The target was an EthD domain-containing protein from Actinomycetes. Its binding site lay mainly along a helical stretch rich in small residues, next to a strand that contributed hydrophobic side chains.

Target sequence: MYRIVVNYHHPEDPQAFLEYYRTTHAPLAKNLSGLSNYTWGVAESLDGSQPPYFVSAVLDWPSKEAALADLGSAEGQAASADMANFAQAGASMYALDLETVV

Starting minibinder, 88 residues: EEEEKVRRALEEMAESIRELLETIEKYDPETPEVKAGLNLLFFGLGGMPGVPPEVFSPENLAKVHGMSKEEQKKWFKELLEYVEELLQ

Folding the sequences together gives this model.
């Protein structure tokens, strides 16, 4: 199982970010046909402080090969290009080759 | 502080471009490795300070996808040189 985590920085207008992400970006990125799972959420620190990121998105594929095929596709290009419409504060990302415990 | 954050962003940008150039050298433009690499670079760098935001625009992303291997190498080598000059 191959996972990509996308951590979005805090935007100037959080409500506009959430509305766009929910109604436009996530439906667009859902077109990545190889995805086995795709979730996102607003970050919350366990101690009540402001978290270092505003939203995290978690995308799973069966393999790295499947992830690269999706990310390199026309649908992947469209998802990347759409970032300019809502993620002006930027994002960071990393990938994991998952080890399953349960 | 803020200047140090911009320098770190530019250093990270330069390293990402170097890694992409290695991928472009190793693989042909139509492979998933290059295609994903282009999309991920623009995705990851498209909000970083220190470089004009139009550099990583959707228009430029589409443009680089249409380039030959040699055109891609030139485009990203020139971008790397620009970023490295800002670090000096």
């Amino acid at each position: 199982m191959y996972r990509i985590v996308v951590n979005y920085h805090h935007p100037e207008d959080p409500q506009a970010f959430l509305e766009y992400y929910r109604t436009t970006h996530a439906p667009l990125a859902k077109n990545l046909s190889g995805l086995s799972n795709y979730t996102w959420g607003v970050a919350e620190s366990l101690d009540g402080s402001q978290p270092p990121y505003f939203v995290s998105a978690v995308l799973d594929w069966p393999s790295k090969e499947a992830a690269l095929a999706d990310l390199g596709s026309a649908e992947g290009q469209a998802a990347s290009a759409d970032m300019a419409n809502f993620a002006q504060a930027g994002a960071s990302m990393y990938a994991l080759d998952l080890e399953t415990v349960v | 502080e803020e200047e140090e954050k911009v320098r770190r962003a530019l250093e990270e940008m330069a390293e990402s471009i170097r890694e992409l150039l290695e991928t472009i050298e190793k693989y042909d433009p139509e492979t998933p490795e290059v295609k994903a690499g282009l999309n991920l670079l623009f995705f990851g760098l498209g909000g970083m300070p220190g470089v004009p935001p139009e550099v990583f625009s959707p228009e430029n992303l589409a443009k680089v996808h249409g380039m030959s291997k040699e055109e891609q190498k030139k485009w990203f080598k020139e971008l790397l040189e620009y970023v490295e000059e800002l670090l000096q």

The binder's second helix made most of the initial contacts. Its P32, K35, A36 and L40 covered target L68, L71, G72 and M93, while N39 supplied hydrogen bonds and F43 reached toward target M83. From the third helix, binder P58, L61 and H65 lay against target Q77 and A81. All structures and changes in binding described here came from computation, and none was measured. Each design was compared with the parent sequence, meaning the best one up to that point.

The binder mutation N39H, in the second helix, was predicted to weaken binding. The asparagine had hydrogen-bonded to the backbone of target L71 and rested against Q77, while its own backbone bonded to target S80. The histidine design could not be placed reliably, but a ring may be unable to reproduce the geometry of the small amide.

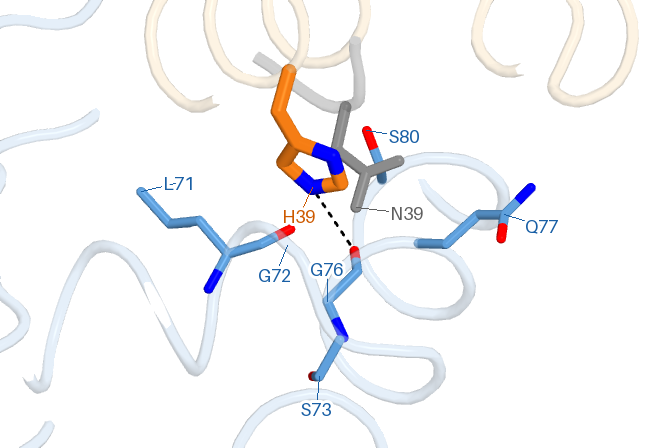
N39H is shown near target L71, Q77 and S80, with the old side chain in gray, the new one in orange and target residues in blue. These views use one predicted model apiece and draw its polar contacts as dashes; the text counts only contacts that most of the models share.

In the third helix, L61F gave a design that was inferior by the score. Leucine had fitted against target Q77 and A81. No trustworthy arrangement emerged for phenylalanine, so it is only an inference that the rigid ring fitted this helical surface less well.

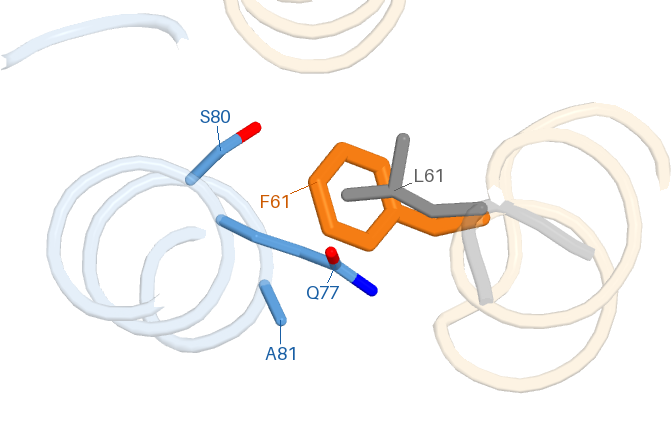
L61F is shown beside target Q77, S80 and A81, with the variant laid onto the earlier design's pose.

The N39F design was expected to be a weaker binder than the parent sequence. Its position on the target was uncertain, but a phenylalanine side chain cannot donate a hydrogen bond to the backbone of target L71. As with histidine, added bulk may also have counted against it.

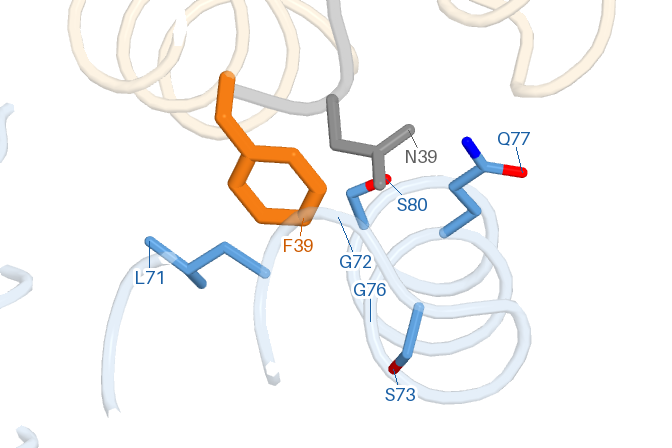
N39F is shown with target L71, G72, Q77 and S80.

With L61N, the binder was predicted to bind more weakly. The model did not settle on a binding mode. Asparagine is close to leucine in size but polar, and probably made a poor substitute for the nonpolar contact with target Q77 and A81.

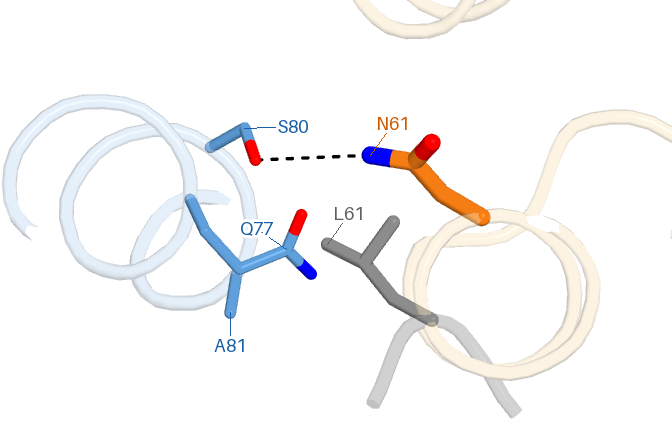
L61N is shown next to target Q77, S80 and A81.

Farther along the third helix, H65Y was inferior by the score. Histidine had leaned on target Q77, and the tyrosine design gave no dependable structure for comparison. The longer aromatic side chain may not have sat as comfortably against that glutamine.

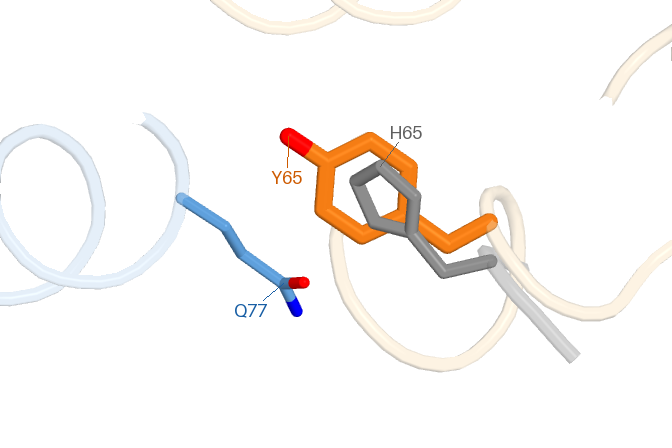
H65Y is shown with target Q77.

H65Q was predicted to weaken binding as well. Its placement was again in doubt, leaving the fate of the contact with target Q77 unknown. Polarity alone apparently did not replace what histidine offered.

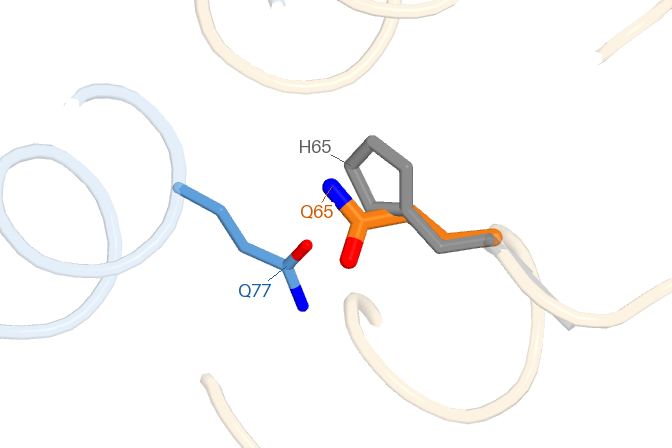
H65Q is shown near target Q77, with the variant superimposed on the earlier design's pose.

F56Y, in the loop before the third helix, was predicted to strengthen binding and was carried into the parent sequence. Neither phenylalanine nor tyrosine made a consistent contact with the target in these models, so the contacts did not explain the benefit of the added hydroxyl.

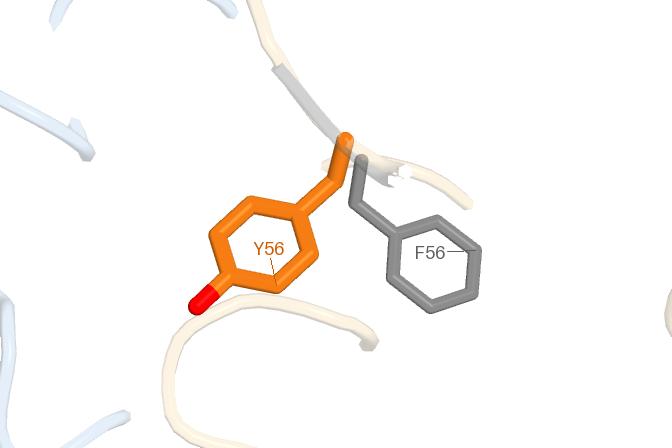
F56Y is shown with no target residue close enough to be drawn.

Adding F43M in the second helix gave a design expected to be a stronger binder, and this mutation was also kept. Phenylalanine had touched target V6, S80, M83 and M93, and methionine retained all of these but V6. A slimmer, flexible hydrophobic chain plausibly adapted better to the two target methionines, which suggests that fit mattered more than reach.

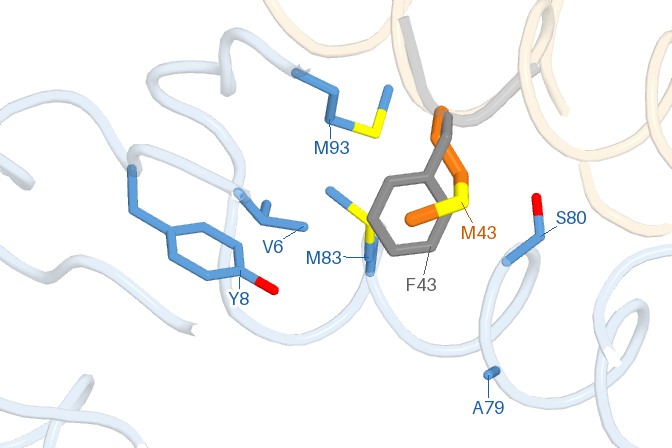
F43M is shown among target V6, S80, M83 and M93.

K74E, in the fourth helix, left predicted binding about the same and was not retained. Neither side chain engaged the target consistently, which probably explains why the charge could be reversed. Binder N39 picked up some packing against target S80, with no evident benefit.

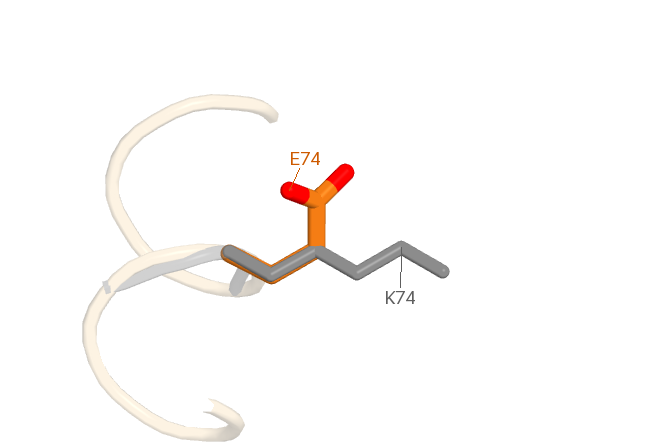
K74E is shown without target residues, as none lies near enough to be drawn.

The second-helix mutation L40Q was predicted to weaken binding greatly. In the parent sequence, leucine lay against target L71, whereas glutamine met target M93 instead. New contacts from binder N39 to target S80 and from binder P58 to target A84 did not compensate. The likely costs were the loss of leucine-to-leucine packing and the placement of an amide in hydrophobic surroundings.

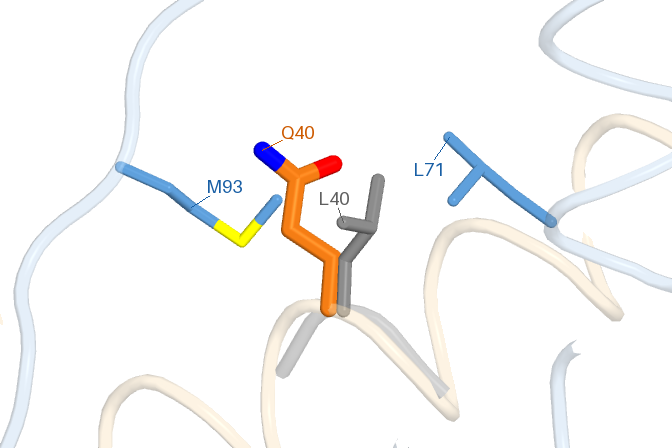
L40Q is shown with target L71 and M93.

By the score, L61Q was far inferior to the parent sequence. Leucine had pressed against target Q77, but glutamine only grazed Q77, S80 and A81, and binder P32 lost its contact with target L68. Together with the phenylalanine and asparagine designs, this suggested that position 61 needed both the nonpolar character and the shape of leucine.

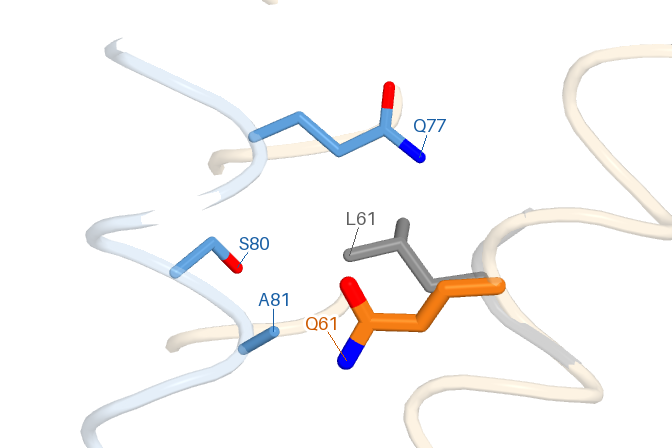
L61Q is shown alongside target Q77, S80 and A81.

A design carrying A36F in the second helix was expected to be a much weaker binder. The alanine methyl had nestled against target L68 and L71, and no reliable complex was obtained with phenylalanine. There was probably too little room for a ring where the two helices approached each other.

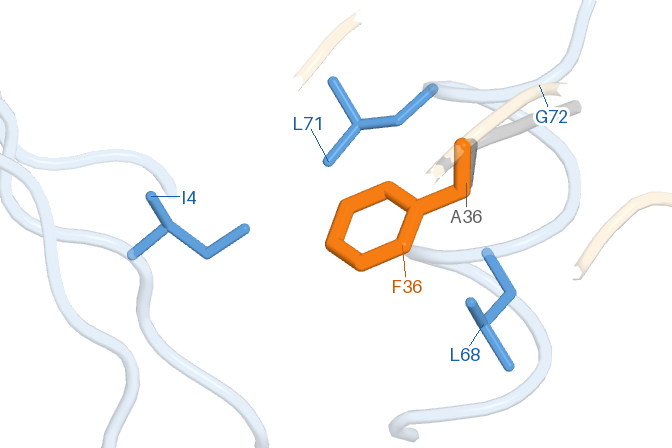
A36F is shown with target I4, L68, L71 and G72.

G44K, toward the end of the same helix, made little difference by the score and was not carried forward. Glycine had only brushed target M93, whereas lysine made fuller contact with it, and binder N39 added packing against target S80. The position had room for a side chain, though any gain may have been offset by bringing a charge near a hydrophobic residue.

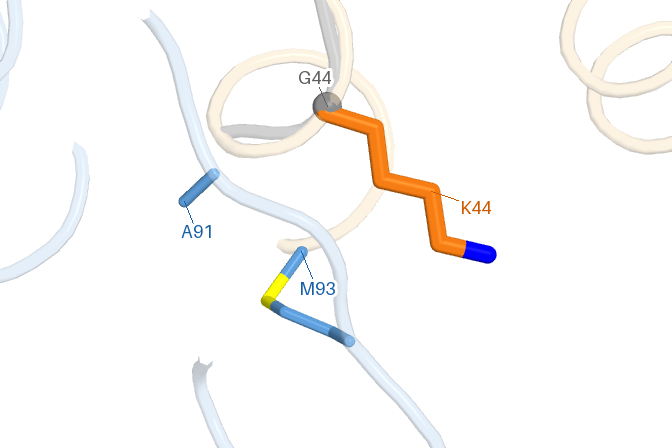
G44K is shown near target A91 and M93.

The H65N design was predicted to bind much more weakly. It could not be positioned with confidence, so what replaced the histidine contact with target Q77 was unclear. Since tyrosine, glutamine and asparagine had all fared worse, the compact polar ring of histidine seemed particularly suited to this spot.

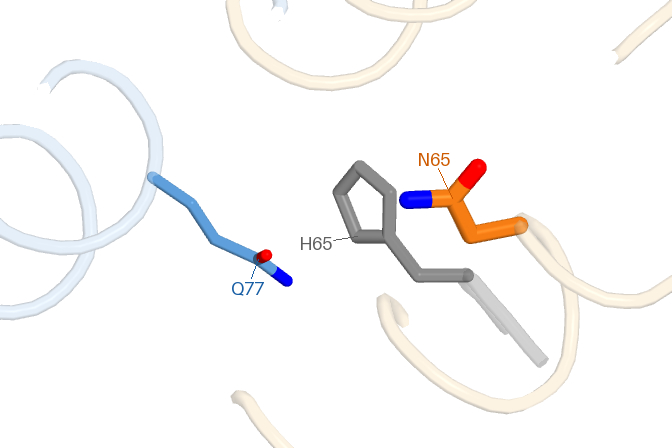
H65N is shown beside target Q77.

In the loop after the second helix, G47S was far inferior by the score. Glycine had skimmed target Q88, A89 and G90, while serine sat against G90 and formed a hydrogen bond with it, backbone to backbone. Elsewhere, however, binder N39 lost its backbone bond to target S80, and binder P58 and H65 came away from target A81 and Q77, respectively. The new local interaction may have come at the price of shifting the rest of the binder.

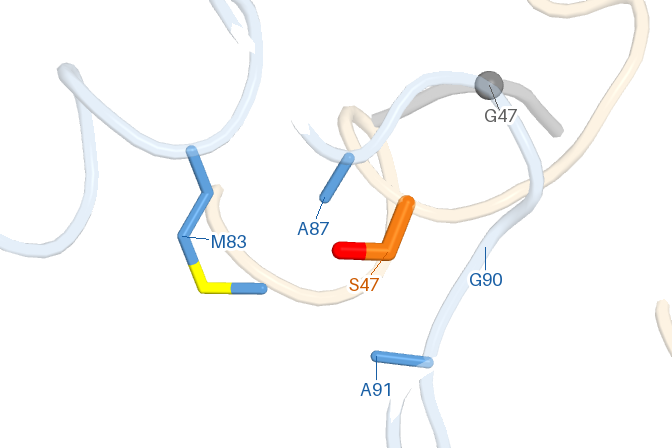
G47S is shown near target M83, A87, G90 and A91, with the old binder laid onto the new pose.

At the neighboring loop position, G46V was predicted to strengthen binding greatly, and it joined the parent sequence. Glycine had made only glancing contact with target G90 and A91, whereas valine settled against M83, A84 and A87. Binder Y56 now reached target A84, and binder N39 gained packing against target S80. The branched side chain probably covered a nonpolar patch that glycine had left open, and it may also have steadied the loop.

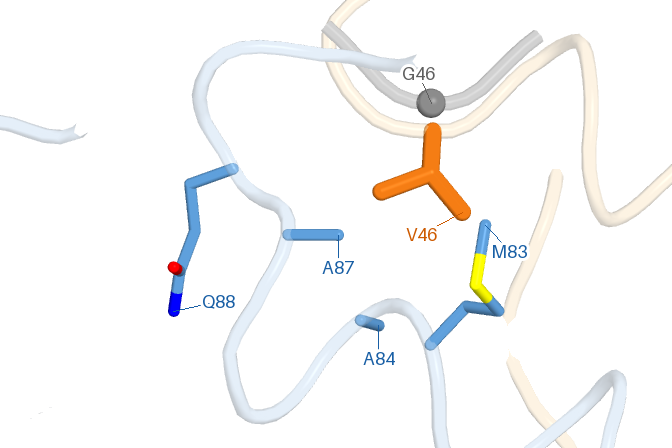
G46V is shown with target M83, A84, A87 and Q88.

With P58W in the third helix, the design was expected to be a weaker binder, so proline stayed. Proline had rested on target A81, and tryptophan spread across Q77, A78 and A81, but binder N39 lost its packing against target S80. The large ring may have disturbed the adjacent fit, or proline may have helped shape the start of its helix.

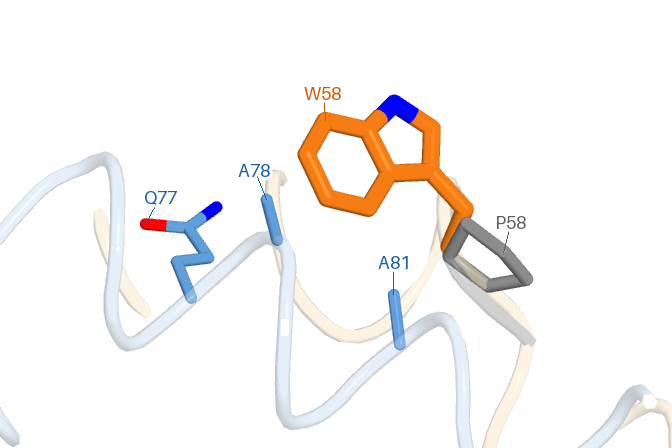
P58W is shown against target Q77, A78 and A81.

The best design overall combined F43M, G46V and F56Y. It was predicted to bind much more tightly than the starting sequence, and its interface was modelled with confidence.

Final sequence: EEEEKVRRALEEMAESIRELLETIEKYDPETPEVKAGLNLLFMGLVGMPGVPPEVYSPENLAKVHGMSKEEQKKWFKELLEYVEELLQ

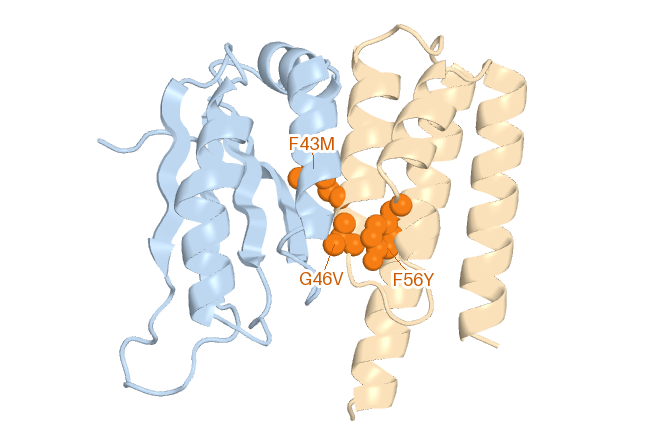
The whole final complex is shown with the target in pale blue, the binder in pale orange and the side chains changed by F43M, G46V and F56Y as orange spheres.

Against this target, the predictions favored a closely fitted, largely nonpolar face around a hydrogen-bonding asparagine. On the binder's second helix, that meant a small A36 against target L68 and L71, N39 bonded to target L71 and S80, a hydrophobic L40 on target L71, and a flexible M43 against target S80, M83 and M93. Binder P32 and K35 also met the target but were never varied. In the binder's loops, the preference was for valine at 46 to cover target M83, A84 and A87, glycine at 47, and tyrosine at 56. On its third helix, proline at 58, leucine at 61 and histidine at 65 best suited the surface around target Q77 and A81.

The predictions argued against aromatic replacements at binder positions 36, 39, 58 and 61, against polar amides in place of leucine at 40 or 61, and against each substitution tried at 65. They favored an added contact where it covered nonpolar target surface with a compact side chain and left the main interactions in place.